# Mutating a minibinder against an LCCL domain-containing protein

The target is an LCCL domain-containing protein from Phanerochaetaceae.

Target sequence: MAVPANMTTLDLSGKYNQNKTLSNNTDIILSKQGVSYFVRMGINMGTLAVIVKHEHSSDGAETLAVDQSLSGGLGRTSQARTLDWEPRDTDSKFFGKTTIRTKRATIDDLENAWLREGWVEEACANGLILDSVQSEPKDGKTWCTDIVWGIEEIDGERRYTRHIAFTGPDGKETNARIVYDYLGPLN

Starting binder sequence: GIEETVRRLREQHREYERQLRAKGASEELINIFRGLFAKLIQLAQQGEDVREHVKDVKALHDFQVN

The two are predicted to dock like this:
Amino acid sequence: MAVPANMTTLDLSGKYNQNKTLSNNTDIILSKQGVSYFVRMGINMGTLAVIVKHEHSSDGAETLAVDQSLSGGLGRTSQARTLDWEPRDTDSKFFGKTTIRTKRATIDDLENAWLREGWVEEACANGLILDSVQSEPKDGKTWCTDIVWGIEEIDGERRYTRHIAFTGPDGKETNARIVYDYLGPLN
Amino acid sequence: GIEETVRRLREQHREYERQLRAKGASEELINIFRGLFAKLIQLAQQGEDVREHVKDVKALHDFQVN
């Protein structure tokens, strides 16, 4: 289901479900992030639900409160992101310790071709959201997941999507697109 | 043996489902755990060591109910 015609990357607030038919499978990425077989089986059997609360405070801060769950309950996470590119540490039972940075980025700020492509024209005017996740080092190696959030047209419909550029511990790159169905406004 | 392992897995599945329902889990979530336990039991019946897999399923469950 398409996002509202007037939605932009300045306010992505809403309720969403992953559209599994339009999305790439992320099993390889999860495997390289160290997620175990049975945990990945649970993830793959479910539908990812996302609630985004996107706010601009009077002091100029831009924040995203993101609640994610599988099938309405499995693996529920809730994280706030401030778009100030400051590192913030997390510790997840399934992904381990990571450092997250988030900012609003122009297409010109993005060097990776996959992260730059596909966005509707308003992304050039308003920018996109870059969410960068880096694992803690293990044996001197890390993985990194750069995710760009935006709006693109798929099969004639404007949709919220995330483009994922993953760099594994071996340095190999894997790209994925996650496409969402808009379910309605908050409340 | 295999039969004892399967019996314990079935008992564990029943207890997990009870706990999930007590917490208001959706039927979709209930079905995910049914699929996970069906696979665990299949592997155990084939004689595979499922102990690490059981730990992973427990971690998923504990995340839901805690």
């Amino acid at each position: 289901m398409a996002v509202p015609a007037n939605m932009t990357t300045l306010d992505l607030s809403g309720k969403y479900n992953q559209n599994k038919t339009l999305s790439n499978n992320t099993d390889i990425i999860l495997s390289k992030q160290g997620v175990s077989y049975f945990v990945r089986m649970g993830i793959n059997m479910g539908t990812l639900a996302v609630i985004v609360k996107h706010e601009h405070s009077s002091d100029g801060a831009e924040t995203l409160a993101v609640d994610q769950s599988l099938s309405g309950g499995l693996g529920r996470t809730s994280q706030a992101r401030t778009l100030d590119w400051e590192p913030r540490d997390t510790d997840s039972k399934f992904f381990g310790k990571t450092t997250i940075r988030t900012k609003r980025a122009t297409i010109d700020d993005l060097e990776n071709a996959w992260l730059r492509e596909g966005w509707v024209e308003e992304a050039c005017a308003n920018g996109l959201i870059l969410d960068s996740v880096q694992s803690e080092p293990k044996d001197g190696k890390t993985w990194c997941t750069d995710i760009v959030w935006g709006i693109e047209e798929i099969d004639g419909e404007r949709r919220y999507t995330r483009h994922i550029a993953f760099t594994g511990p071996d340095g190999k790159e894997t790209n994925a697109r996650i496409v969402y169905d808009y379910l309605g406004p908050l409340n | 043996g295999i039969e004892e392992t399967v019996r314990r897995l079935r008992e564990q599945h029943r207890e997990y489902e009870r706990q999930l329902r007590a917490k208001g889990a959706s039927e979709e979530l209930i079905n995910i755990f049914r699929g996970l336990f069906a696979k665990l039991i299949q592997l155990a019946q084939q004689g595979e060591d499922v102990r690490e897999h059981v730990k992973d399923v427990k971690a998923l469950h504990d995340f839901q109910v805690n």

Every structure and every effect on binding described here comes from computation, not from an experiment.

## Q46A

Would the Q46A variant hurt the binder's grip on the target? No, predicted binding holds steady. The binder's Gln46, in helix 2, makes no lasting contact with the target, and neither does alanine, so the shorter side chain apparently costs the interface nothing. The starting design remains the baseline.

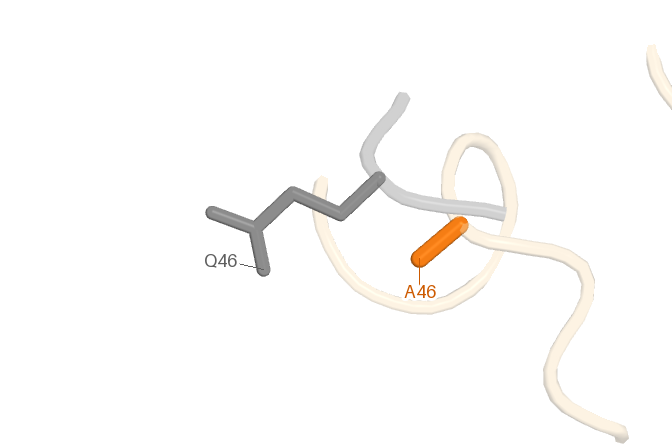
Q46A, with the old side chain gray and the new one orange; target residues are blue in close-ups, but none is near enough to appear here. Dashes in these pictures mark polar contacts in a single prediction; a bond that most other predictions lack is treated as absent in the text.

## E28R + L40F + L43Y + F63Y

If E28R + L40F + L43Y + F63Y went into the binder, would the complex be more or less stable? Much less stable, the prediction says, and no reliable binding arrangement emerges. In the baseline, the binder's Glu28 hydrogen-bonds to target Thr47 and Ser71, Leu40 and Leu43 rest against target Phe38, and Phe63 covers target Gly75, Thr77 and Phe94. The charge reversal or the larger side chains could be responsible, but their effects cannot be separated. All are dropped.

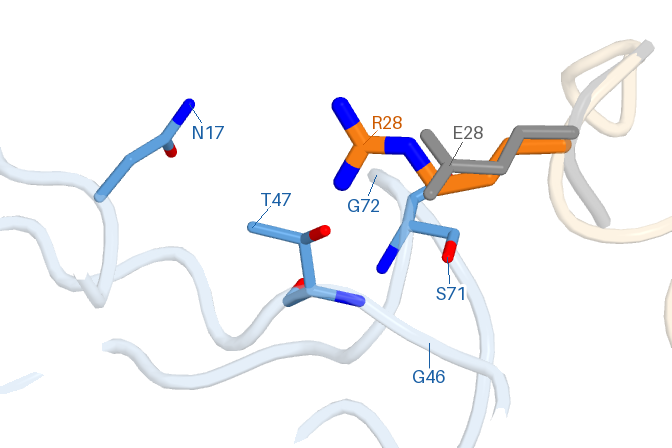
E28R, laid onto the earlier design's pose, with target Asn17, Gly46, Thr47, Ser71 and Gly72.

## L60P

Does L60P strengthen binding to the target? No, predicted binding gets far weaker, and the binder cannot be placed with confidence. Its Leu60 sits in helix 3, against target Phe94. Proline lacks the backbone amide hydrogen that a helix relies on, so it probably distorts this part of the binding surface. Leucine stays.

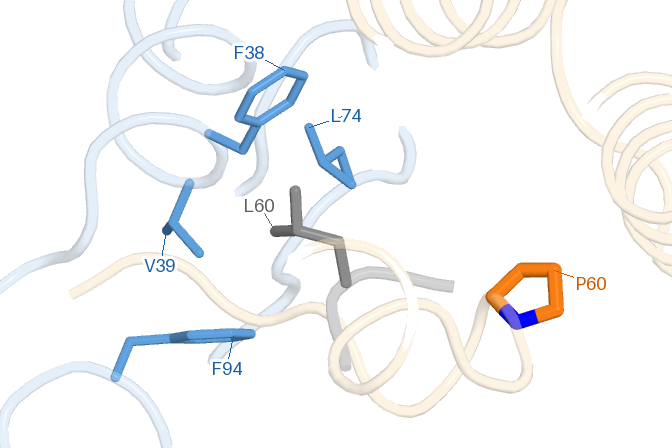
L60P, laid onto the earlier design's pose, with target Phe38, Val39, Leu74 and Phe94.

## F63A

Good or bad for binding: F63A? Good, by prediction. The binder's Phe63, in helix 3, lies across target Gly75, Thr77 and Phe94, whereas alanine only grazes Gly75. Elsewhere, binder Glu28 gains a hydrogen bond to the backbone of target Thr47. Removing the ring may let the binder settle differently, though the local contacts do not explain the gain. This variant becomes the baseline.

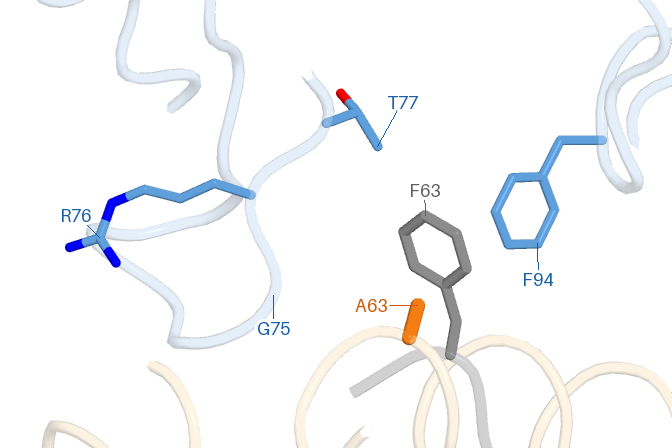
F63A with target Gly75, Arg76, Thr77 and Phe94.

## L29I + I32M + L40V + L43I

Any binding benefit from L29I + I32M + L40V + L43I? None. The set is a major predicted liability, leaving no dependable model of the complex. All four positions lie in the binder's helix 2: Leu29 brushes the target's stretch from Leu70 to Leu74, Ile32 nestles against target Gly42, Met45, Gly46 and Leu70, and Leu40 and Leu43 meet target Phe38. Every replacement is hydrophobic, which suggests that shape matters as well as oiliness. The baseline stands.

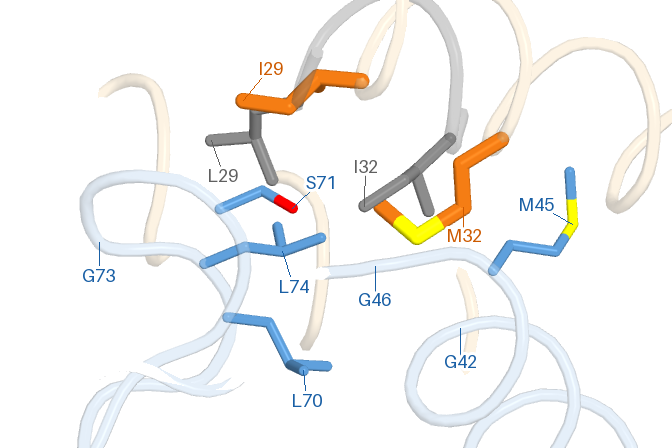
I32M and L29I with target Gly42, Met45, Gly46, Leu70, Ser71, Gly73 and Leu74.

## L29I

Could you let me know whether L29I alone is likely to hurt the interaction? Yes, it is predicted to hurt. Isoleucine presses against target Ser71, which leucine only brushes, and binder Ile32 and Phe33 pick up target Leu74. However, binder Ser26 loses its hydrogen bond to the Ser71 backbone, and Ile32 leaves target Gly42 and Leu70. In this setting, branching close to the backbone may nudge neighbors out of place. Leu29 stays.

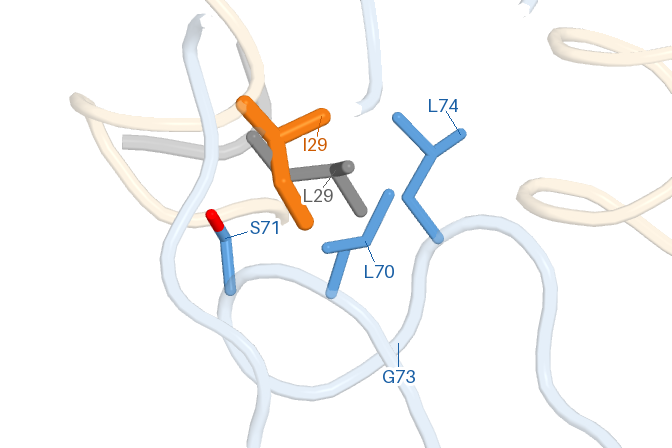
L29I with target Leu70, Ser71, Gly73 and Leu74.

## I32P

Would I32P hurt the binder's grip? Yes, it is expected to weaken binding sharply, and the binder's placement becomes uncertain. Its Ile32 fits against target Gly42, Met45, Gly46 and Leu70, where the glycines leave room for a side chain to come close. Proline probably both underfills that space and kinks helix 2, and it is not kept.

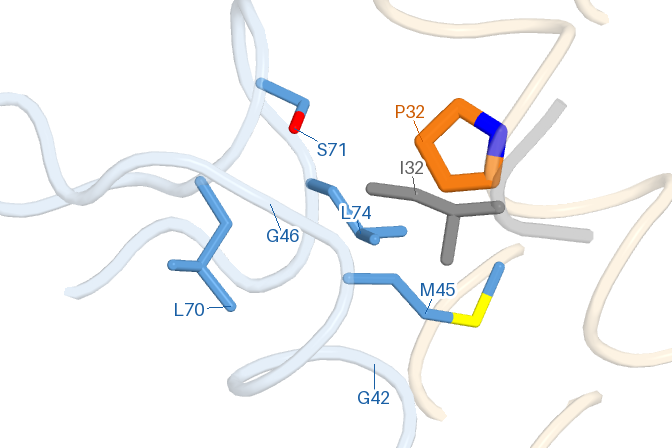
I32P with target Gly42, Met45, Gly46, Leu70, Ser71 and Leu74.

## L60F

With L60F in the binder, would the complex be more or less stable? More stable, as modelled. In the baseline, the binder's Leu60 makes only glancing contact with target Phe94. Phenylalanine reaches target Val39, Gly42 and Leu70, apparently filling a hydrophobic space between the target's helix and strand that leucine leaves open. The new baseline carries F63A + L60F.

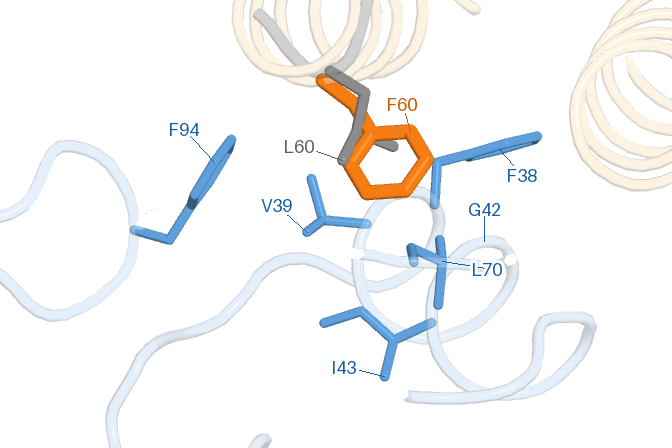
L60F with target Phe38, Val39, Gly42, Ile43, Leu70 and Phe94.

## L29I alongside Phe60

Does L29I strengthen binding now that the binder has Phe60? No, predicted binding gets weaker. Isoleucine again trades leucine's light contacts for a closer one with target Ser71, and binder Ile32 again loses target Leu70. Ser26 keeps its hydrogen bond this time, so losing that bond cannot be the whole explanation for the earlier result. The baseline is unchanged.

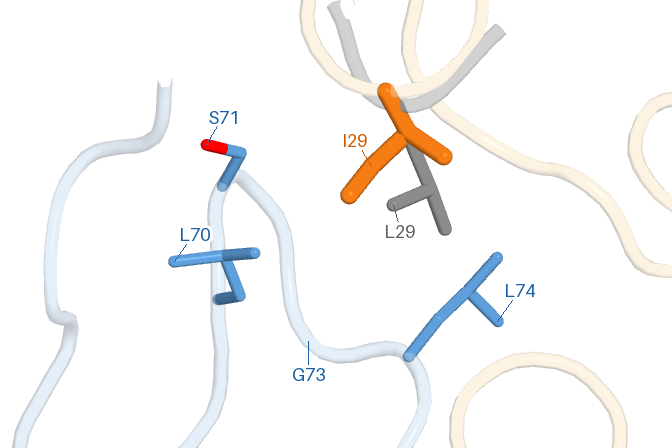
L29I with target Leu70, Ser71, Gly73 and Leu74.

## G24M + S26E + I32Y + F60V

Good or bad for binding: G24M + S26E + I32Y + F60V? Very bad, by prediction, with no trustworthy docking of the binder. In the baseline, its loop residue Gly24 skims target Leu74, and Ser26 bonds to the backbone of target Ser71. The variant alters both, puts a bulky tyrosine in Ile32's snug site and shrinks Phe60, which reaches target Val39, Gly42 and Leu70. Any of these could do harm, and none is carried forward.

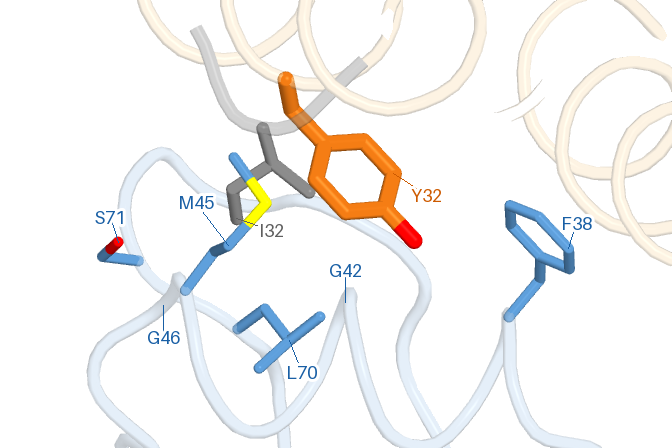
I32Y with target Phe38, Gly42, Met45, Gly46, Leu70 and Ser71.

## Q64F

Any binding benefit from Q64F? None. It is a large predicted liability. The backbone of the binder's Gln64, near the end of helix 3, hydrogen-bonds to that of target Gly75. Phenylalanine lies against target Gly73 instead. Binder Leu29 gains contact with target Leu74 and Phe60 with target Phe94, while binder Lys23 loses Leu74 and Leu36 loses target Gly42. The rigid ring may suit this loop poorly, though these exchanges hardly explain so large a drop. Gln64 stays.

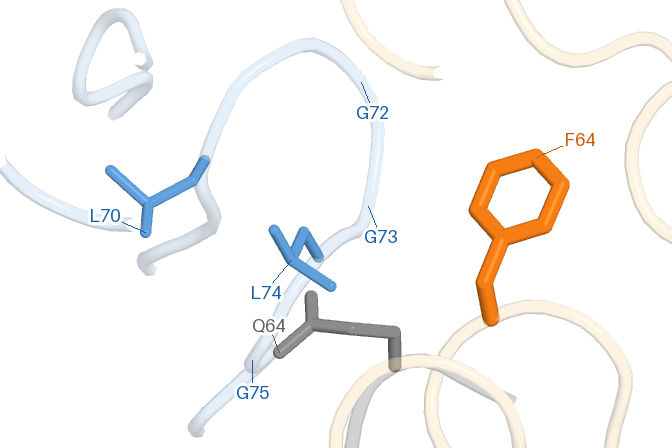
Q64F with target Leu70, Gly72, Gly73, Leu74 and Gly75.

## V65I

Could you tell me whether V65I is likely to hurt the interaction? No, predicted binding stays about the same. At the tip of the binder's helix 3, valine and isoleucine both just graze target Leu74, so the extra carbon seems to find nothing to fill. The baseline keeps valine.

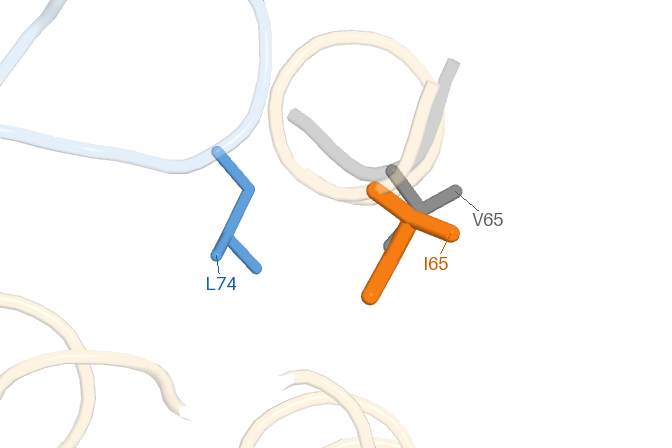
V65I with target Leu74.

## G35T

Would G35T hurt the binder's grip? No, binding is expected to hold steady. The binder's Gly35, in helix 2, hardly reaches target Met45, while threonine supplies a side chain that rests on it. Meanwhile, binder Ile32 loses target Leu70 and Leu36 loses target Gly42. The gain and losses may cancel, and the mutation is not adopted.

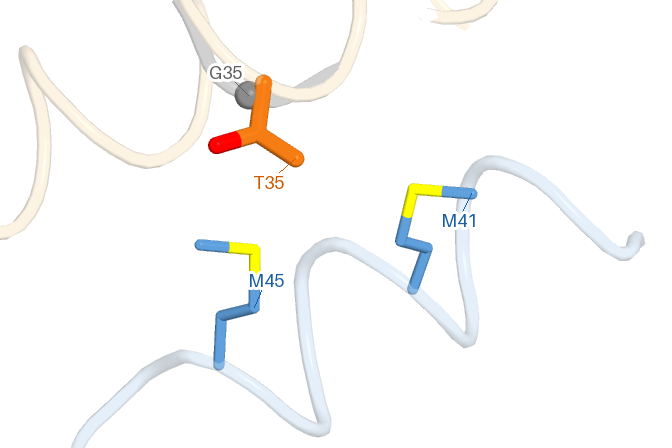
G35T with target Met41 and Met45.

## L29I + G35T + A63F + Q64L

If L29I + G35T + A63F + Q64L went in together, would the complex be more or less stable? More stable, the prediction says. The binder's Ile29 now sits firmly against target Ser71 and Leu74, and Thr35 meets target Met45. Where Ala63 touches target Phe94, the restored phenylalanine also covers Gly75 and Thr77. Leu64 exchanges glutamine's backbone bond to Gly75 for hydrophobic contact with target Leu70 and Leu74. Binder Glu28 gains target Gly46, while Lys23, Ile32 and Leu36 lose target Leu74, Leu70 and Gly42, respectively.

On their own, L29I is unfavorable and G35T neutral, and removing Phe63 helps in the starting design, so context seems to matter. Leu64 may make up for Ile32's lost contact with Leu70, but no variant isolates its effect. All four mutations enter the baseline.

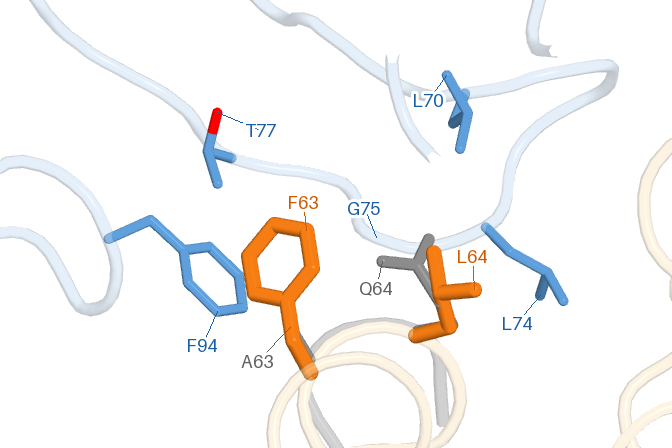
Q64L and A63F with target Leu70, Leu74, Gly75, Thr77 and Phe94.

## N31S

Does N31S strengthen binding? No, predicted binding stays about the same. Asparagine and serine at this position in the binder's helix 2 both make only faint contact with target Met45, suggesting a peripheral site. Asn31 stays.

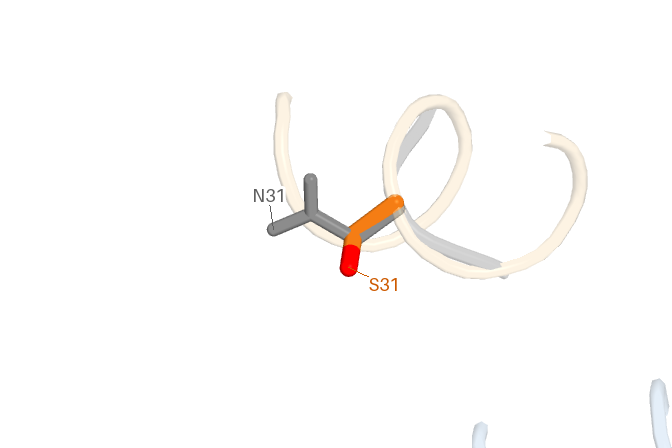
N31S, with no target residue near enough to be drawn.

## I29L + L36E + D56N + A59V

Good or bad for binding: I29L + L36E + D56N + A59V? Very bad, as modelled, and the binder shifts on the target. Its Leu29 keeps only a faint touch on target Leu74. Glu36 retains target Phe38 but loses Met41, and Asn56 stays beside target Ser36 without aspartate's hydrogen bond. Val59 meets target Phe94 more closely than alanine does.

Binder Lys23, Glu28 and Ile32 gain target Leu74, Met45 and Phe38, respectively, but Glu28 loses target Gly46, and the bonds from Ser26 to the Ser71 backbone and from Glu28 to the Thr47 backbone disappear. Putting a charge against a hydrophobic patch is a plausible cause, though L36E is never tried alone. The baseline stands.

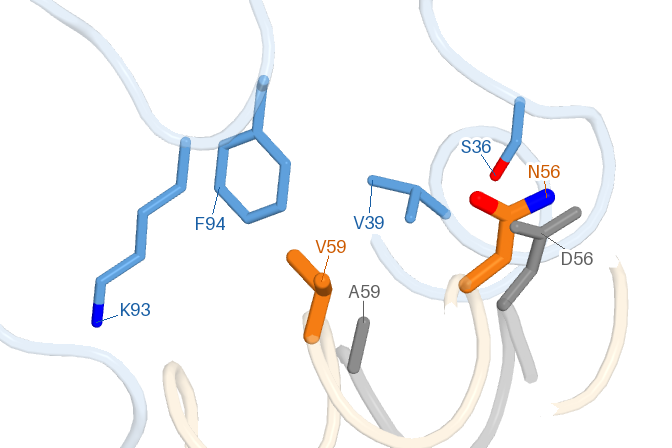
D56N and A59V with target Ser36, Val39, Lys93 and Phe94.

## The best design

The best design differs from the start by L29I + G35T + L60F + Q64L, with Phe63 restored. Its predicted binding is far better than the starting design's, and its interface is modelled with confidence.

Final binder sequence: GIEETVRRLREQHREYERQLRAKGASEEIINIFRTLFAKLIQLAQQGEDVREHVKDVKAFHDFLVN

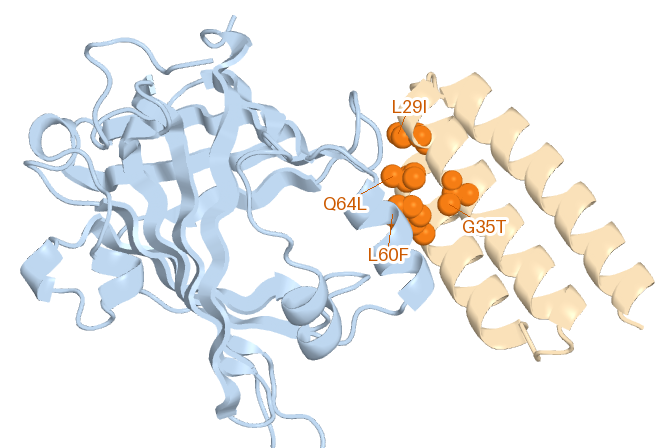
The whole final complex, with the target pale blue, the binder pale orange and the side chains that differ from the start as orange spheres.

## What this target wants from a binder

The predictions favor a broad hydrophobic face formed by the binder's helices 2 and 3. Binder Leu36, Lys39, Leu40, Leu43, His53 and Val57 surround target Phe38, while Ile32 and Thr35 cover target Met45. The clearest gain from added packing comes from phenylalanine at binder position 60, which in the final design spans target Val39, Gly42, Leu70 and Phe94. Aliphatic Ile29 and Leu64 flank target Leu74, and Phe63 covers target Gly75, Thr77 and Phe94, but these are favored only as part of a combination with Thr35.

At the edges, the favored design keeps side chains that can hydrogen-bond: binder Ser26 to the target's Ser71 backbone, Glu28 to target Thr47 and Ser71, and Asp56 to target Ser36. The changes tried at binder positions 31, 46 and 65 make little difference.

The predictions disfavor proline at binder positions 32 and 60, phenylalanine at 64, and L29I by itself. With less certainty, since the evidence comes from combined mutations, they also argue against an acidic residue at 36, a charge reversal at 28, and reshaping the side chains at 32, 40 and 43.